# Substitutions in a minibinder against a putative tRNA methyltransferase

The surface that this binder covers is built from helices, loops and a short stretch of strand on a putative tRNA (cytidine(34)-2'-O)-methyltransferase. Methionines and leucines give it a hydrophobic character, with charged and polar side chains among them. The binder has 83 residues in three helices, and its third helix supplies most of the starting contacts.

Target sequence: MTVEGQTLNAQAGQPDLAVETMYEYGYRKSNYGPDELVTDAHGNPISVVDAMMKAEDASKQETVTPHLCFYSPRIPGNTGSAIRLCAVTGTILHLVEPLGFNLQDTKLRRAGLDYHDMAHVVLHPNFESLVKAMPNSRIIAFTANATKLYTDVQYRPTDILMFGPEPGNIPDPMDIMGGPDVAEQVRLPMRPSLRSLNLTNCASIAVYEAWRQLGFKGGDRD

Starting binder sequence: METREERRFRADARAFERRINSLLRQVERRRRRGEISEERYEFNSAFLRWARSRLREVERRGDERGLGRLRRLVFMFAFFHLP

The predicted pose of the binder on its target:
Amino acid sequence: MTVEGQTLNAQAGQPDLAVETMYEYGYRKSNYGPDELVTDAHGNPISVVDAMMKAEDASKQETVTPHLCFYSPRIPGNTGSAIRLCAVTGTILHLVEPLGFNLQDTKLRRAGLDYHDMAHVVLHPNFESLVKAMPNSRIIAFTANATKLYTDVQYRPTDILMFGPEPGNIPDPMDIMGGPDVAEQVRLPMRPSLRSLNLTNCASIAVYEAWRQLGFKGGDRD
Amino acid sequence: METREERRFRADARAFERRINSLLRQVERRRRRGEISEERYEFNSAFLRWARSRLREVERRGDERGLGRLRRLVFMFAFFHLP
């Protein structure tokens, strides 16, 4: 796997695993090219499934950053940028439905994400499902009204750094962001202003502070 | 007697099957409208039928990890390959 934007493409040099899988299963040719679905003799989409499973398996390897969560995000570009952030930091991104966009949204697709990037994403149908899926994790909610600074938390790799939706959404997320399942509420300090910081910029700052505390383990000069 | 957790798992699996069926209907609708090629239709419908078949096996086994993995695979596929 590479971060250079290389696709699973036998024509890019050394045979990659997805291409070998296609040849192993005796696929039928399609008009979609080497990165597209092919089927085996039984009509099964083997090579695409194998490629997606390998990307998912790779994303589950040891993470050295806490998890990130966007509760009901509404703007596809913010989520697209966060998926990239999470892929390059080894961070799992939890998205809690409802989303204000479909995953097929062209603004999300324009982010240039690949299977590796998307494999870092876990979609939850509601907040309760996230809590049940992560019983050993503290949820640390980033809210403007918190008294504790985000730097005053001693982060753990199992923590979930949770951000609410972009402004203008109903219902008010504070029932969740300040609710009983949240272990800590913290804030990013800002100058008094009518302006707010972009959701993904906030998330990036939070992820890198937590990763700094954890010694940037797994980073490229560790 | 079915436990509360078993009832929730079964409900989650049924909801996910309804989502797969909805995606199949969407792909068929786009085919009828000429918005996708026959090759893309065959590709998308084959994956979604595979996913539905896998889901039924996962539900029969009570495999919660398998359900979670299948949900992620379908969402990845939707992102890259659905029209």

All structures and binding effects described here are computed predictions, not experimental measurements. Every substitution is in the binder, and each mutant is built from and compared with the running best, initially the starting design.

## 1. W50E

Looking at W50E, the predicted binding verdict is neutral. In binder helix 2, W50 rests against target P45 and V49, whereas the glutamate lies against target M22. The binder shifts, and its F47 and F77 lose touch with target M52. Losing hydrophobic contacts would ordinarily carry a cost, so these may contribute little in this pose. The starting design remains the running best.

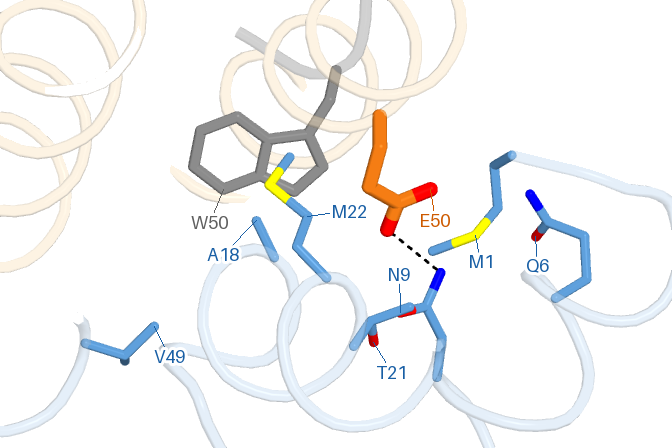
W50E near target T21, M22 and V49, with the old side chain in gray, the new one in orange and target residues in blue. Dashes in these pictures mark polar contacts in a single prediction; a bond that most other predictions lack is treated as absent in the text.

## 2. D12N

Status of D12N: predicted affinity improves over the running best. The aspartate in binder helix 1 has no lasting contact with the target. Asparagine is nearly the same size, but it meets target P125 and hydrogen-bonds to target S129. Its neutral amide can both donate and accept hydrogen bonds and is easier to withdraw from water, which may explain the gain. D12N is carried forward.

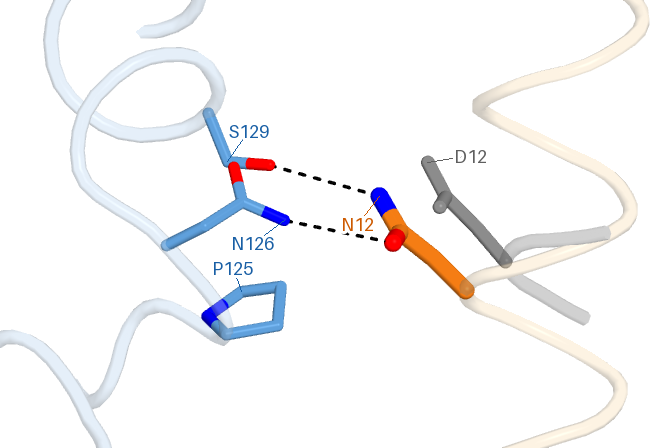
D12N beside target P125, N126 and S129.

## 3. F79W

Predicted affinity for the target after F79W: greatly reduced. F79, in binder helix 3, nestles among target L108, R109, L113 and M118, and its backbone hydrogen-bonds to that arginine. The mutant cannot be placed reliably on the target, so its contacts are unknown. A reasonable inference is that the pocket accommodates a phenyl ring but not the larger indole. F79 stays.

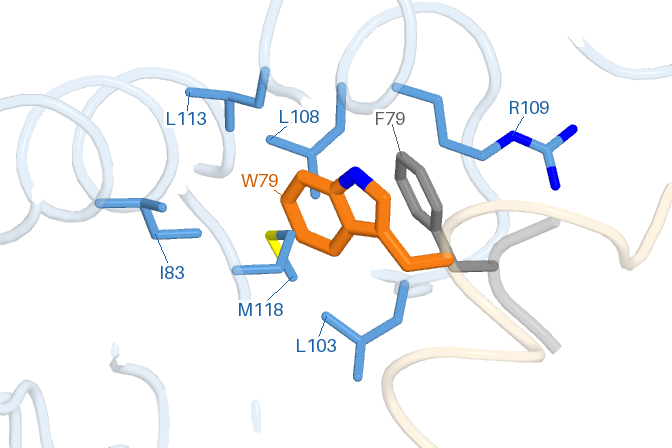
F79W among target L103, L108, R109, L113 and M118.

## 4. R65Q and L73P

In the prediction, the R65Q/L73P mutant seems to bind less strongly than the running best. Both positions lie in binder helix 3. R65 has no steady partner, and Q65 only grazes target K60. P73 keeps the leucine's contact with target M52 and adds target M53. As the pose moves, binder Q26 gains a hydrogen bond to target Q104, while binder R72 loses its salt bridge to target E56.

Proline lacks the backbone NH that helical hydrogen bonding needs, making it the likelier cause, although the pair does not separate the effects. Neither substitution is kept.

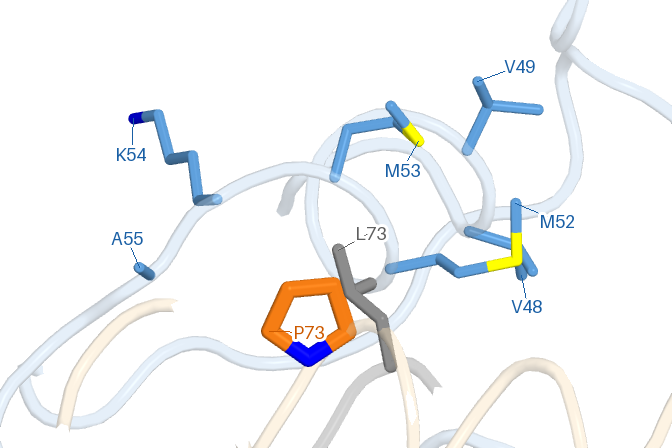
L73P near target V49, M52 and M53.

## 5. F80I

For binding to the target, F80I is predicted to be strongly detrimental. Near the end of binder helix 3, F80 lies against target D114, Y115 and M118. Isoleucine loses the methionine contact, and the binder shifts, again bringing its Q26 into a hydrogen bond with target Q104. Hydrophobicity alone appears insufficient here: the shorter, branched side chain probably lacks the reach and flat face of the ring. F80 stays.

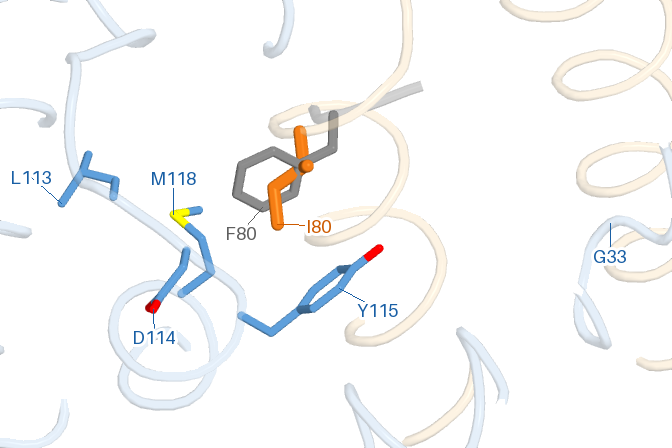
F80I beside target D114, Y115 and M118.

## 6. R54A and L82K

Looking at R54A with L82K, the predicted binding verdict is strongly unfavorable. R54, in binder helix 2, only brushes target D16. L82, in the binder's terminal loop, leans on target Q104 and hydrogen-bonds through its backbone to target R109. No dependable pose emerges for the mutant. Placing a charge where leucine packs may unsettle the tail, but a cost from R54A cannot be excluded. Both are discarded.

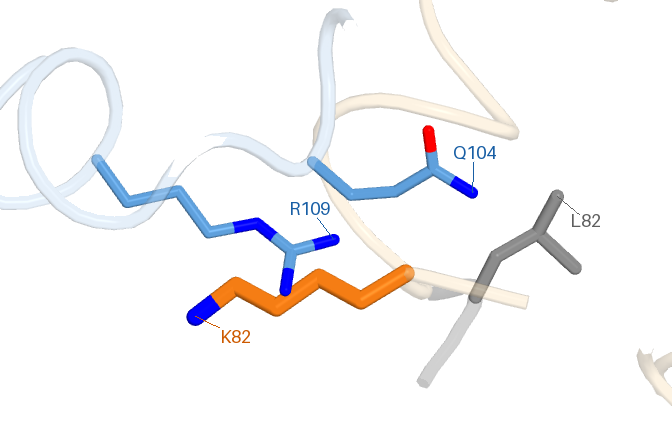
L82K near target Q104 and R109, with the mutant laid onto the earlier design's pose.

## 7. P83H

Status of P83H: predicted affinity falls far below that of the running best. The binder's last residue, P83, makes only glancing contact with target Q104 and R109. Histidine both presses against that arginine and hydrogen-bonds to it. However, the pose changes, and binder A78 and L82 lose their backbone hydrogen bonds to target R109. The salt bridge from binder R72 to target E56 also breaks. Proline's rigidity may help position the tail, a role worth more than a new side-chain contact. P83 stays.

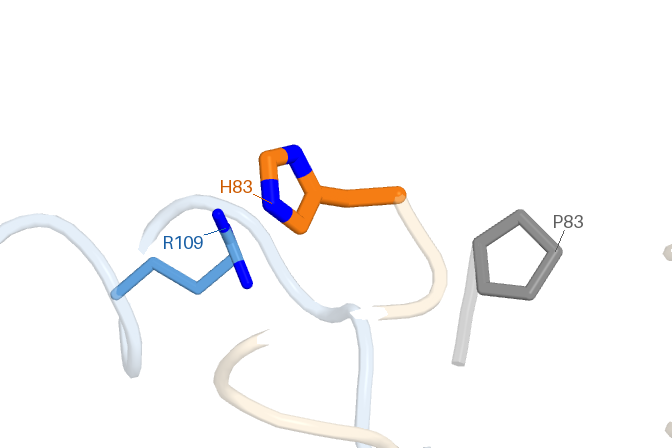
P83H beside target R109.

## 8. E64L

Computed affinity for the target after E64L: reduced. E64, in binder helix 3, lies against target K132 and forms a salt bridge with it. Leucine finds no lasting partner, and the binder shifts, with its R40 meeting target Y32. Losing the charge pair without any local hydrophobic contact in return plausibly accounts for the decline. E64 stays.

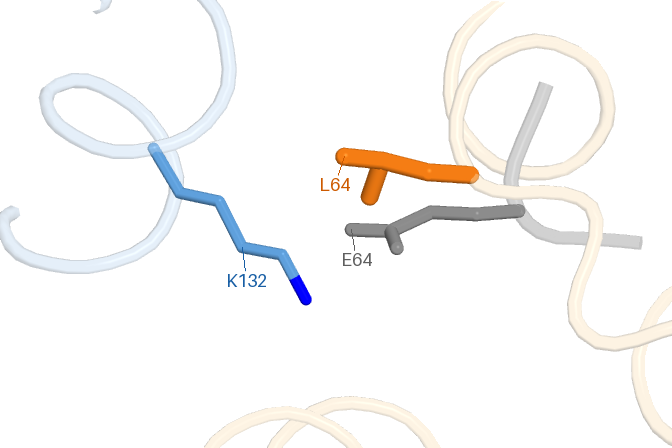
E64L beside target K132.

## 9. F43N and A78Q

The F43N/A78Q mutant is predicted to bind much more strongly than the running best. In binder helix 2, F43 hardly reaches target L37. Asparagine instead settles against target Y27 and R28, hydrogen-bonding to the backbone of that arginine and to target S30. A small amide seems well suited to the polar groups of this loop.

In binder helix 3, Q78 preserves alanine's backbone hydrogen bond to target R109. Its longer side chain also reaches target L103 and Q104 and hydrogen-bonds to the latter. The binder repositions: its Q26 bonds to target Q104, and its R72 trades the salt bridge with target E56 for a hydrogen bond to the backbone of target A119. This mutant alone cannot apportion the credit. Both substitutions join D12N in the running best.

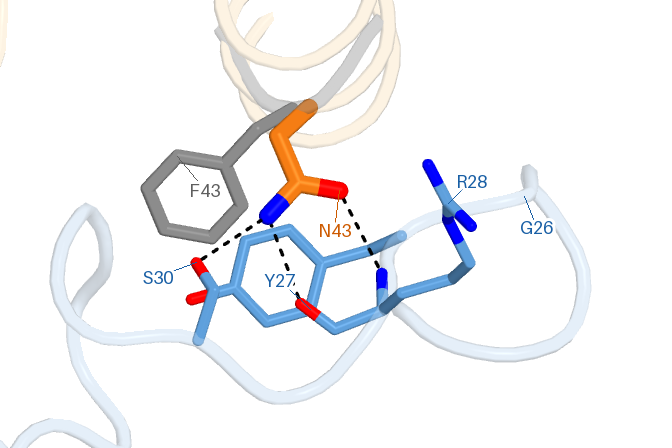
F43N near target Y27, R28 and S30, with the old binder laid onto the new pose.

## 10. W50E and R72T

For binding to the target, W50E with R72T is predicted to be detrimental. In the current pose, binder W50 touches target L17, V19, T21, M22 and Y25 and hydrogen-bonds to the threonine. Glutamate reaches only target V49. In binder helix 3, the short T72 gives up arginine's contacts with target E56 and A119. The pose moves, and binder N43 separates from target Y27 and R28. Either substitution could be responsible, and neither is kept.

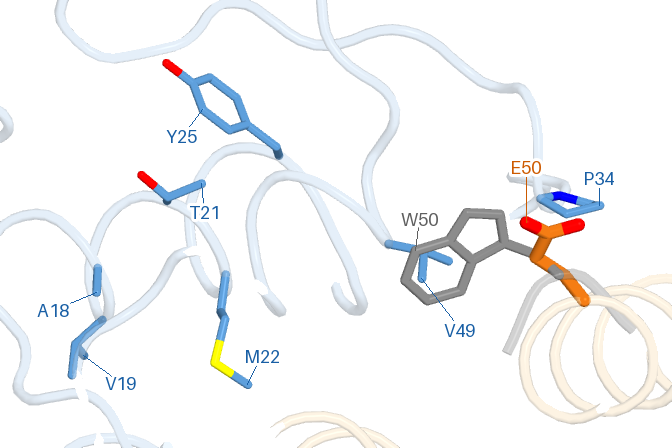
W50E with target V19, T21, M22, Y25 and V49.

## 11. N43F

Looking at N43F, the computed binding verdict is unfavorable. Restoring phenylalanine replaces the hydrogen bonds to target R28 and S30 with a contact at target G33. Neighbors along binder helix 2 are affected as the pose shifts: A46 leaves target Y27, and R49 loses its bond to the backbone of target Y25. Because binder Q78 is still present, this reversion isolates a contribution from N43, probably through hydrogen bonds that a phenyl ring cannot make. N43 stays.

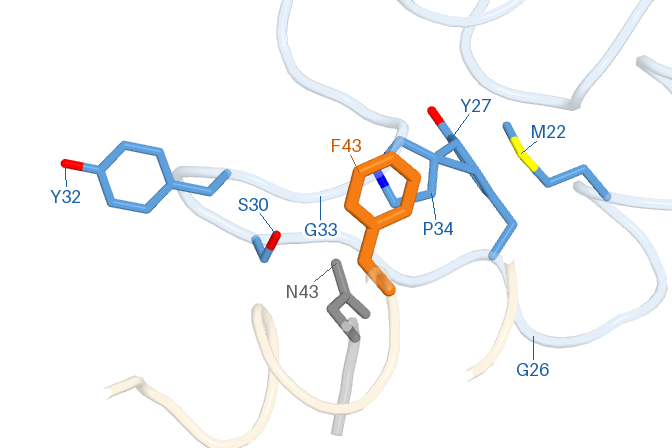
N43F with target Y27, S30 and G33.

## 12. E5D

Status of E5D: predicted affinity remains about that of the running best. E5, in binder helix 1, rests against target K132 and forms a salt bridge with it. The shorter aspartate loses the packing but keeps the bridge, suggesting that charge matters more than length here. Elsewhere, binder R49 gains packing against target Y25, and binder N43 loses its bond to target S30. With no clear gain, E5D is not adopted.

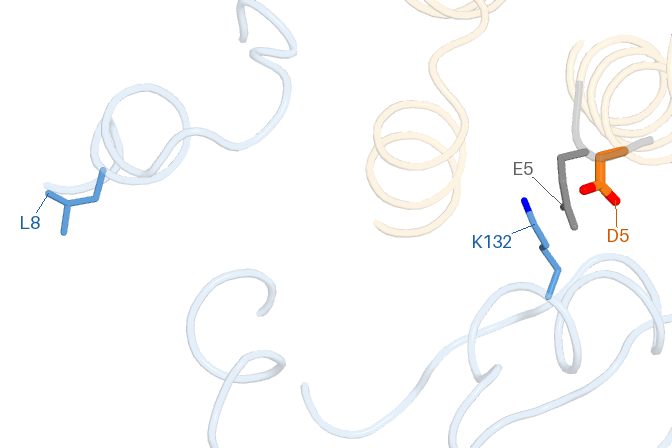
E5D near target L8 and K132.

## 13. N43F and R49L

Predicted affinity for the target after N43F with R49L: greatly reduced. Binder F43 again forfeits the asparagine's hydrogen bonds, this time lying against target Y32. Further along binder helix 2, leucine cannot reproduce the bond from R49 to the backbone of target Y25 and has no steady contact. In the altered pose, binder W50 leaves target L17 and V19. The decline exceeds that of N43F alone, suggesting an added cost from R49L, at least in this pairing. Both are discarded.

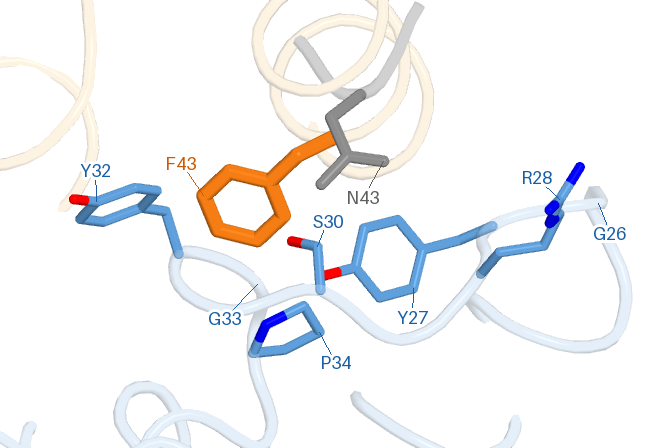
N43F with target Y27, R28, S30 and Y32.

## 14. L23R

As modelled, the L23R mutant seems to bind less strongly than the running best. Leucine and arginine at this position in binder helix 1 both merely skim target Q104, so the local contacts do not explain the result. The effect may be indirect: the binder moves, and its N12, Q26 and N43 lose hydrogen bonds to target S129, Q104 and S30, respectively. L23 stays.

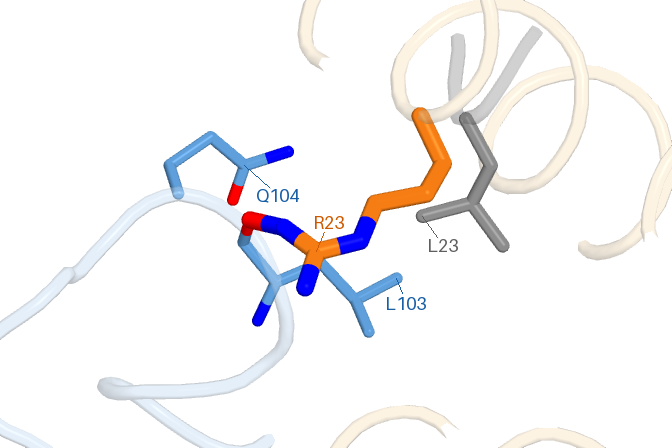
L23R near target L103 and Q104.

## 15. W50E

For binding to the target, W50E is predicted to be detrimental. Tryptophan's broad contact with target L17, V19, T21, M22 and Y25 gives way to glutamate against target P34 and V49. The binder shifts, and although its R54 gains a salt bridge with target D50, its N43 leaves target Y27 and R28. W50 stays.

The same substitution is neutral in mutant 1. The likely difference is that the indole now occupies a more extensive, largely hydrophobic patch, for which a carboxylate is poorly suited. A residue's value can thus depend on the pose that the rest of the sequence favors.

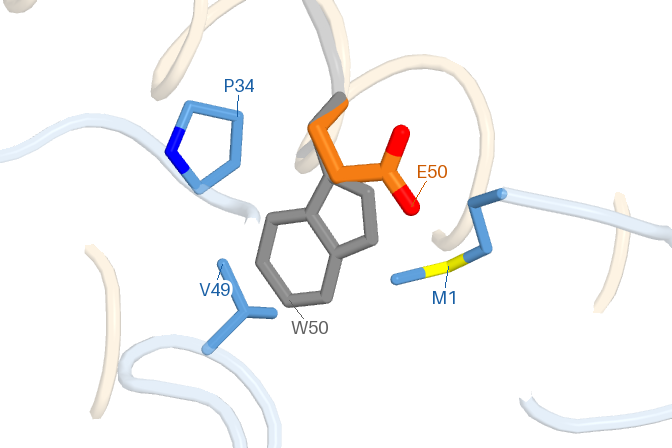
W50E near target P34 and V49, with the old binder laid onto the new pose.

## The resulting design

The best design overall carries D12N, F43N and A78Q. It is predicted to bind far better than the starting design, and its interface is modelled with confidence.

Final binder sequence: METREERRFRANARAFERRINSLLRQVERRRRRGEISEERYENNSAFLRWARSRLREVERRGDERGLGRLRRLVFMFQFFHLP

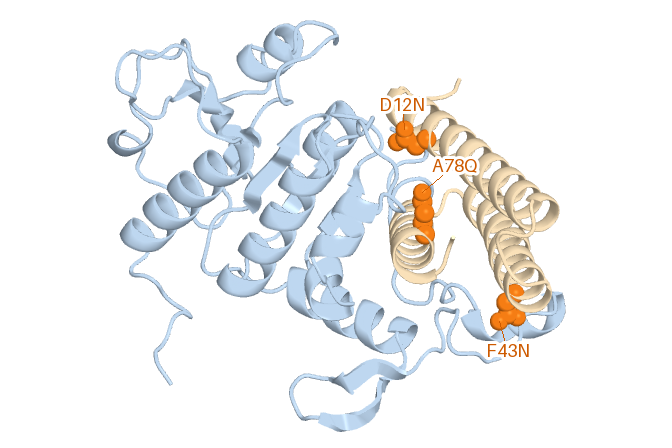
The whole final complex, with the target in pale blue, the binder in pale orange and the side chains that differ from the start as orange spheres.

## What this target wants from a binder

The predictions favor a hydrophobic face on binder helix 3, where L73, F75, M76, F79 and F80 cover the target surface around M52, L103, Y115 and M118. Shape appears important, since phenylalanine is strongly preferred to tryptophan at position 79 and to isoleucine at position 80. The backbones of binder Q78, F79 and L82 hold target R109, apparently helped by proline at binder position 83.

Around this core, the favored design places amides beside polar target groups: binder N12 at target S129, binder N43 at target R28 and S30, and binder Q78 at target Q104, although the separate value of Q78 is not established. In this pose, the predictions also favor tryptophan at binder position 50, against the patch around target M22 and Y25, and arginine at position 49 as a hydrogen-bond donor. Either acidic side chain serves at binder position 5, opposite target K132.

The predictions argue against phenylalanine at binder position 43, glutamate at 50 in the final pose, arginine at 23 and, as tested in the earlier pose, leucine at 64. Proline within helix 3 and lysine at position 82 are also suspect, though each is seen only alongside another substitution.